The surface this binder covers takes in a short stretch of helix, a patch of strands rich in histidine, and loops with exposed prolines. It belongs to a DUF4440 domain-containing protein from Actinomycetes, and the binder is a 65-residue helical miniprotein. All structures and binding effects here are predictions, so they may be mistaken.

The target sequence: MTEIRTADAAERAAILALEATRQQALVDGDLDTLARIFDDRLVHIHAPGVVHDKAMLLEHVGTRRAYRSIERGGLDIRVVGDVAIVTGPIVNELANPDGSMRTQQGVVTQVVVRGASDEAGAGADAAWRFLNFQLTPRGDEVWGKVPSEQRTTAEPAEPAAAVDSAGEAAR

The starting binder: SEREFVREFLRRMRRYVRENRLDFVQFYEFFWFPFLDLRREVGAEPGREVAIRIARELEEELFPV

Predicted starting complex, target first:
Amino acid sequence: MTEIRTADAAERAAILALEATRQQALVDGDLDTLARIFDDRLVHIHAPGVVHDKAMLLEHVGTRRAYRSIERGGLDIRVVGDVAIVTGPIVNELANPDGSMRTQQGVVTQVVVRGASDEAGAGADAAWRFLNFQLTPRGDEVWGKVPSEQRTTAEPAEPAAAVDSAGEAAR
Amino acid sequence: SEREFVREFLRRMRRYVRENRLDFVQFYEFFWFPFLDLRREVGAEPGREVAIRIARELEEELFPV
């Protein structure tokens, strides 16, 4: 039975670098980079429960081009063999189609894999790649104000706190 | 055709907002999913520029200030 353990320093550094690459590629709309770091078996679960595979996610990112900034807090990284589970907060600043801004805040579970792959990363350094992503909207809006509960017809879509969105699940 | 795409998207999005009681924030959370779904269904290629135009019109209609 393969034991689960905390990522060692080298694994942690590599996975943090991978996550930083994802964040920059999303902000830049760099689909080529995203295609390399996403495993071809990617499952991306957006906050509203919409599920994308890799091709659907890349089309979504490339068309929407909403990311303006991405912030992460402390990340917990546990490893089981060639799989790592990454958990931690996220704050996304997103542009809406009308030019207004919104903030999405939540906690993300990401799954990354290393080793040989038949698609993205095939023949690449056996580097870590994203396999799963799921963002759960931050519950502290429930204890205070959830942006959707504060909606008014006059209020812009940019709340002061985390807001779940239909955009990129990298939030 | 772009006109047929826009008409069908507007019909779907109006229904979606009403049936699910979407607020302004949720409207923009969901906006892109039905847009891209329809693109895939019909094989049409309306781009981001068309979506932006539609979003502004729908915003004014569904969430008037």

The binder's second helix lies across the target's strands and helix, and its third runs past the target loop holding P97 and D98. Mutations always refer to the binder. Each candidate is built on the current lead and compared with it.

## Positions 30 and 32

What do F30L and W32F do together? In the second helix, F30 rests on the target's P48, and W32 on its T63, R64 and P97.

The pair is predicted to be advantageous and becomes the current lead. Both smaller side chains keep those partners as the binder shifts, bringing its R40 onto the target's M56 and its F31 off the target's P97. Less bulk may let the helix settle better, though neither mutation can take sole credit.

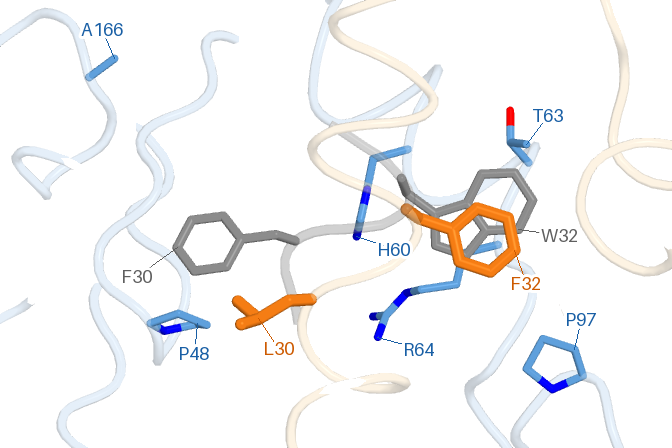
W32F and F30L near the target's P48, T63, R64 and P97, with old side chains gray, new ones orange and target residues blue. Here and below, any dashes link polar atoms that lie close in one sampled model; the text follows the consensus of the predictions, so the two can differ.

## Histidine at 32

How does F32H fare, where phenylalanine sits against the target's T63, R64 and P97?

It is predicted to be severely damaging, leaving no reliable binding pose. Histidine is smaller and more polar than phenylalanine or tryptophan, so this spot probably wants a larger hydrophobic face.

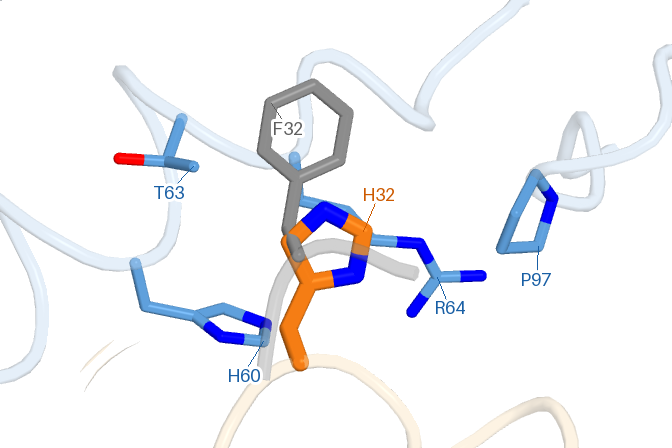
F32H beside the target's H60, T63, R64 and P97.

## Positions 28 and 35

What about Y28R with F35M? Y28 lies along the target's N96, P97 and D98, while F35 only grazes its T63.

The prediction is heavy damage, with no convincing placement of the binder. Losing the ring against the proline loop is a plausible cause, but F35M may contribute.

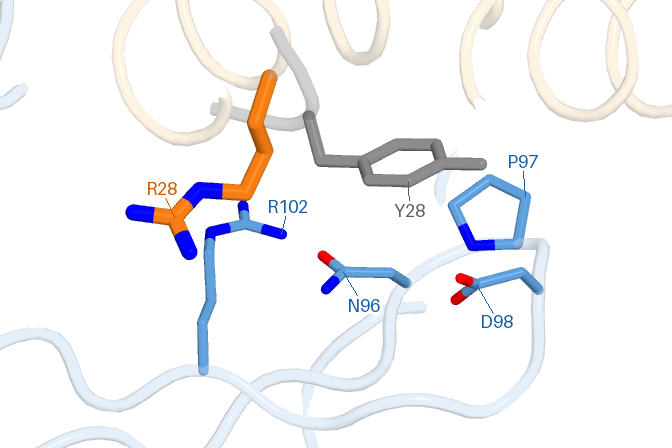
Y28R overlaid on the lead's pose, near the target's N96, P97, D98 and R102.

## Positions 33 and 39

How do F33L and R39D affect the second helix? F33 nestles among the target's H46, P48, V50, H52 and H60. R39 forms a salt bridge with the target's E59 and a hydrogen bond to its T63.

Together they are predicted to be very damaging, and the model cannot dock the binder with confidence. Aspartate would face a like charge, and leucine may fill the histidine patch poorly.

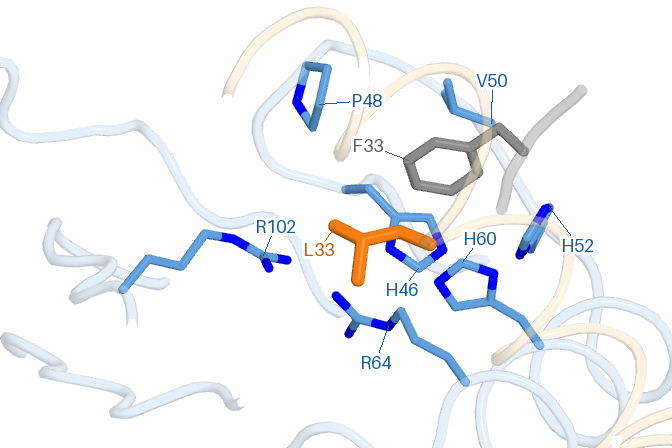
F33L overlaid on the lead's pose, among the target's H46, V50, H52 and H60.

## Positions 52 and 55

What happens with I52F and A55I, at two third-helix positions that touch the target's P97?

This candidate is predicted to be strongly damaging. Both new residues still reach the proline, and the binder's E29 gains a salt bridge to the target's R102. However, the binder's F32 leaves the target's P97 and its R56 leaves the target's D98, suggesting that the extra bulk crowds out neighbors.

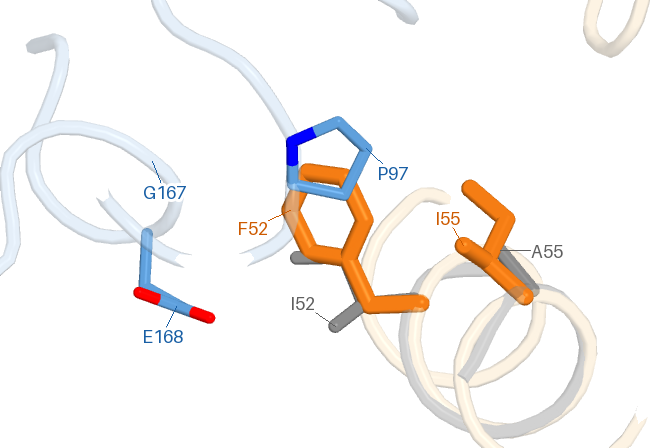
I52F and A55I at the target's P97, with the old binder overlaid on the new pose.

## Positions 34 and 59

What follows from P34R and E59K? P34 has no consistent contact with the target, while the binder's E59 lies against the target's D98, pairing like charges.

These mutations are predicted to be advantageous, and both carry forward. R34 makes no lasting contact either, K59 just brushes the target's D98, and the binder's Y28 gains a hydrogen bond to that aspartate. Relief of repulsion could explain the gain, as could removing a proline from a helix.

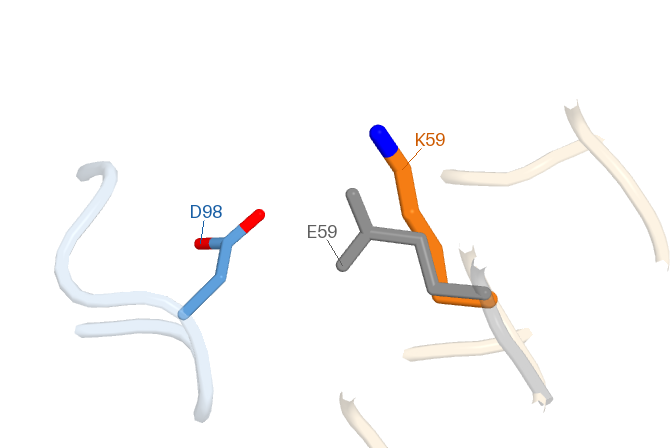
E59K near the target's D98, with the old binder overlaid on the new pose.

## Tryptophan at 28

How does Y28W compare? The tyrosine covers the target's N96, P97 and D98 and hydrogen bonds to the aspartate.

Tryptophan is predicted to be advantageous and joins the current lead. The binder shifts, and W28 keeps all three partners while also reaching the target's R102. Its broader ring seems to be worth more than the lost hydrogen bond.

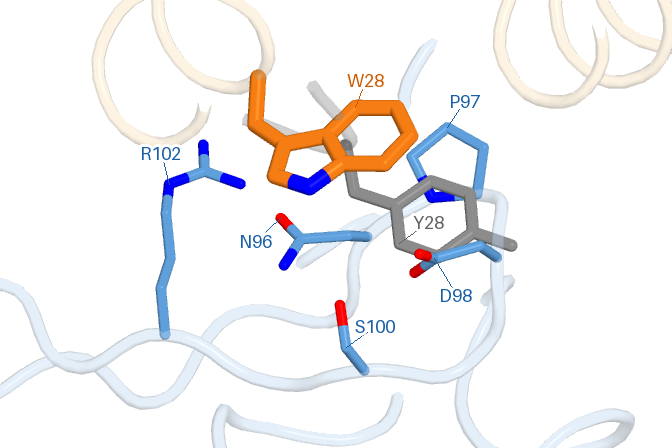
Y28W against the target's N96, P97, D98 and R102.

## Methionine at 29

What does E29M do? In the current lead, E29 touches the target's P48, forms a salt bridge with its R102 and hydrogen bonds to its Q104.

On its own, this mutation is predicted to be highly damaging, and no trustworthy pose emerges. Methionine offers neither the charge nor a strong hydrogen bond acceptor, so those polar links probably anchor the helix.

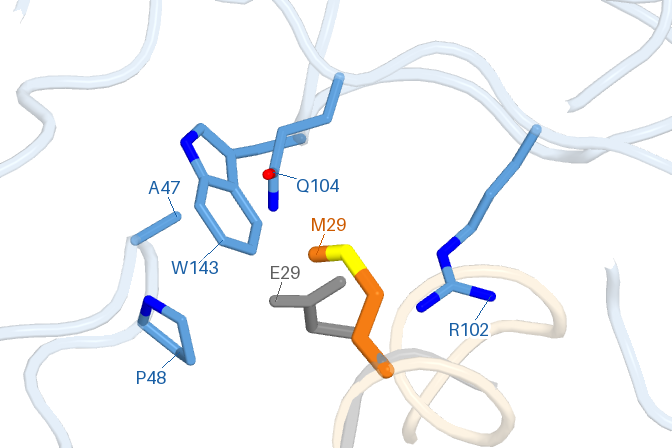
E29M overlaid on the lead's pose, near the target's P48, R102 and Q104.

## Positions 29 and 39

And E29M combined with R39H? These replace the binder's salt-bridge partners for the target's R102 and E59, respectively.

Severe damage is predicted again, with the binder's position unresolved. Since E29M does that alone, we learn little about histidine at 39.

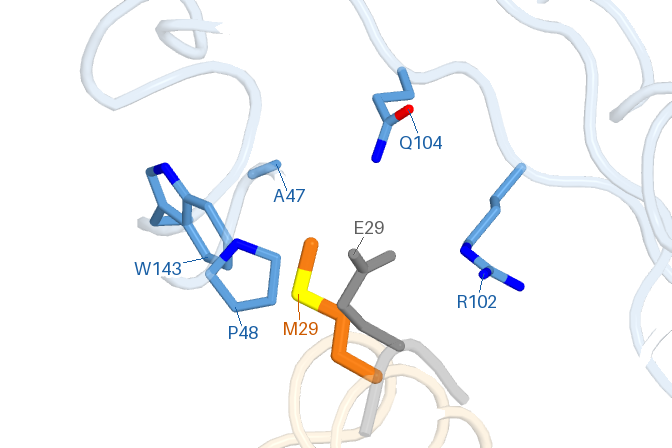
E29M from this pair, overlaid on the lead's pose by the target's P48, R102 and Q104.

## Positions 30 and 36

What comes of L30A and L36I? L30 touches the target's P48, and L36 lies on its helix at E59, H60 and T63.

The combination is predicted to be very damaging. I36 keeps the same partners, but A30 loses hold of the target's P48 and the binder moves. Its E29 parts from the target's P48 and R102, and its R48 nears the like-charged target R68. Lost packing at 30 may be responsible, or isoleucine's different branching.

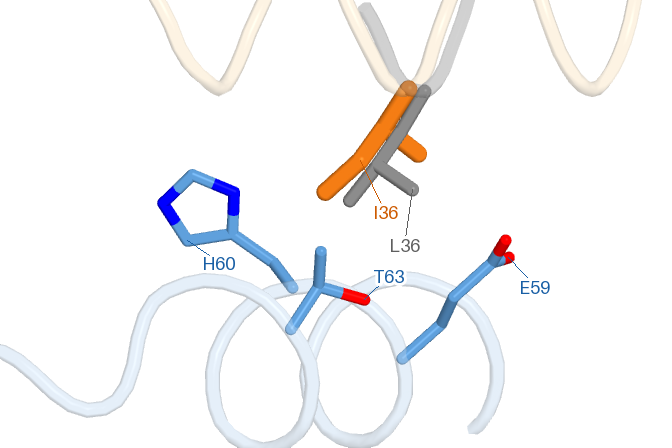
L36I against the target's E59, H60 and T63.

## Positions 33 and 48

How does F33L fare alongside R48Q? F33 occupies the target's histidine patch. R48, in the third helix, hydrogen bonds to the backbone of the target's T63 and R64 and rests on its T63 and R65.

A large damaging effect is predicted, without a dependable pose. Both sites may lose their grip, and because leucine again has company, its own cost remains unknown.

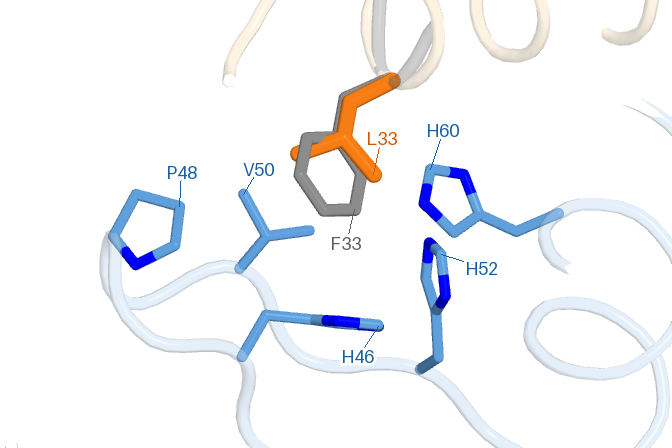
F33L overlaid on the lead's pose, by the target's H46, P48, V50, H52 and H60.

## Positions 29 and 36

What if E29R comes with L36D? E29 pairs with the target's R102 and Q104, and L36 covers its E59, H60 and T63.

This is predicted to be severely damaging, and the complex becomes too uncertain to read. Each mutation would put like charges together, arginine by the target's R102 and aspartate by its E59.

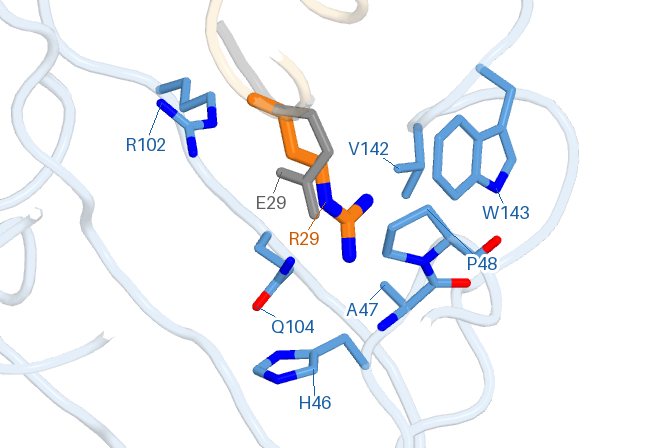
E29R overlaid on the lead's pose, near the target's P48, R102 and Q104.

## Glutamate at 48

What is the effect of R48E, where arginine hydrogen bonds to the backbone of the target's T63 and R64?

The charge reversal is predicted to be strongly damaging. E48 only skims those residues, and the binder shifts, losing among other contacts the salt bridge from its E29 to the target's R102. Arginine likely caps backbone carbonyls at the end of the target's helix, which glutamate cannot do.

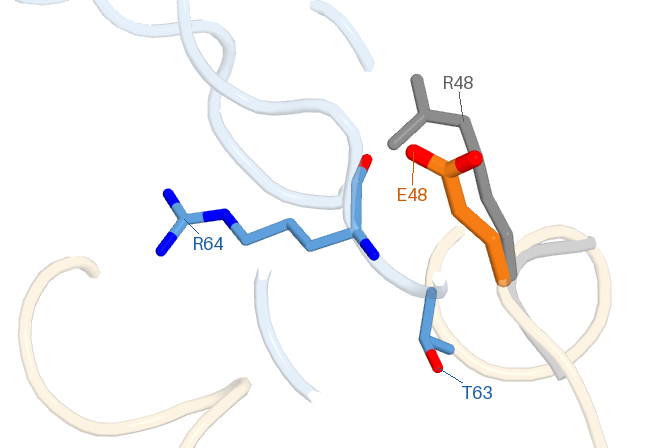
R48E by the target's T63 and R64, with the old binder overlaid on the new pose.

## Positions 23 and 39

What do D23W and R39K bring? D23 sits in a binder loop with no regular target contact, and R39 pairs with the target's E59.

The predicted result is very damaging, with no credible pose. The contacts don't explain this well, since lysine keeps the charge. Arginine's shape may matter, or tryptophan may disturb the loop.

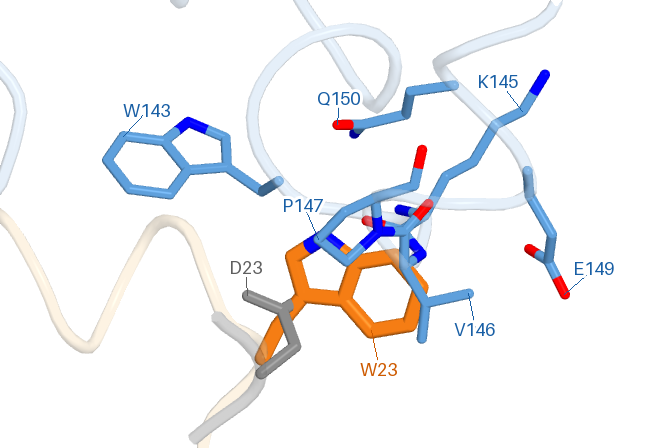
D23W overlaid on the lead's pose, near the target's W143, K145, V146 and P147.

## Positions 36 and 39

How do L36H and R39Y suit the target's helix? L36 lies on its E59, H60 and T63, and R39 bridges to the same glutamate.

The two rings are predicted to be highly damaging, leaving the binding mode in doubt. Giving up a hydrophobic contact and a salt bridge at once is the likely cost.

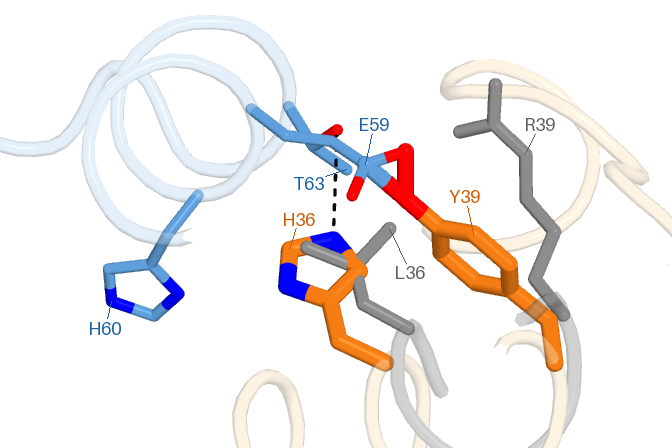
L36H and R39Y beside the target's E59, H60 and T63.

## Lysine at 56

What changes with R56K? The binder's R56 leans on the target's P97 and D98 and hydrogen bonds to the proline's backbone.

Lysine is predicted to be tolerated, with no clear gain, so the current lead keeps arginine. K56 retains the packing without the hydrogen bond, which suggests that a long, positive side chain is enough.

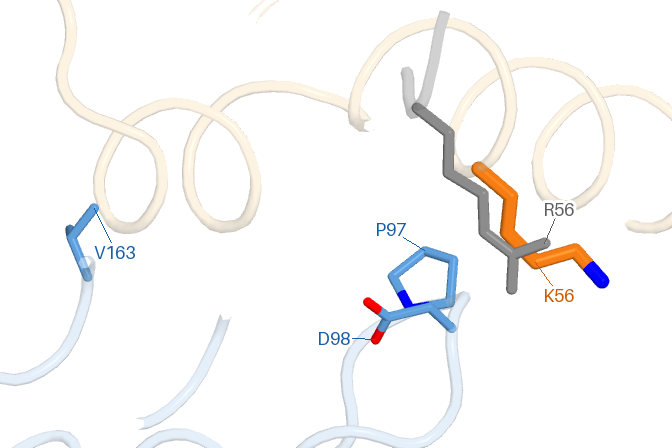
R56K next to the target's P97 and D98.

## Methionine at 33

How does F33M behave in place of the ring that touches the target's H46, V50, H52 and H60?

The predicted effect is neutral, so methionine is tolerated but not carried forward. M33 trades the target's H52 for its P48 as the binder shifts, and the binder's E29 gains a salt bridge to the target's R64. A flexible hydrophobic chain can apparently stand in for the ring.

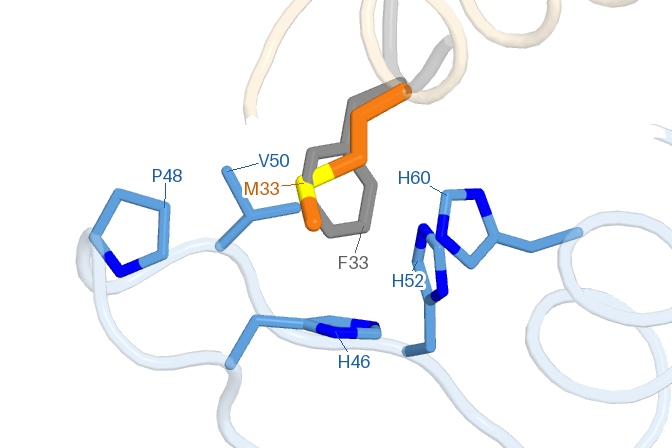
F33M among the target's H46, P48, V50, H52 and H60.

## What this target wants

The best design overall carries Y28W, F30L, W32F, P34R and E59K. It is predicted to bind far better than the starting binder, with a confidently modelled interface.

Its sequence: SEREFVREFLRRMRRYVRENRLDFVQFWELFFFRFLDLRREVGAEPGREVAIRIARELKEELFPV

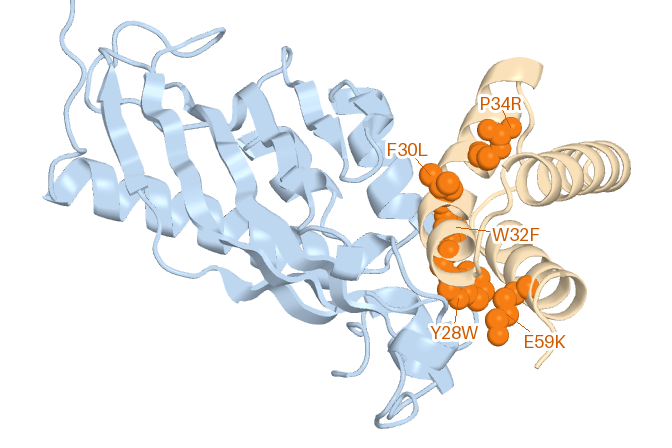
The final complex, with the target pale blue, the binder pale orange and side chains that differ from the start as orange spheres.

The predictions favor a hydrophobic face on the binder's second helix: tryptophan at 28 against the target's P97 loop, phenylalanine at 32 between that loop and the target's helix, and phenylalanine or methionine at 33 on the histidine patch. Leucines at 30 and 36 complete this face, though the evidence for them comes from paired mutations.

Around it, the predictions favor glutamate at 29 for the target's R102 and Q104, arginine at 48 for the end of its helix, and arginine or lysine at 56. Arginine at 39, facing the target's E59, also looks worth keeping, although it is never changed alone.

They argue against histidine at 32, losing the acid at 29 and adding one at 48. Less certainly, they discourage enlarging 52 and 55 together, placing acids near the target's E59 or D98, and keeping proline at 34.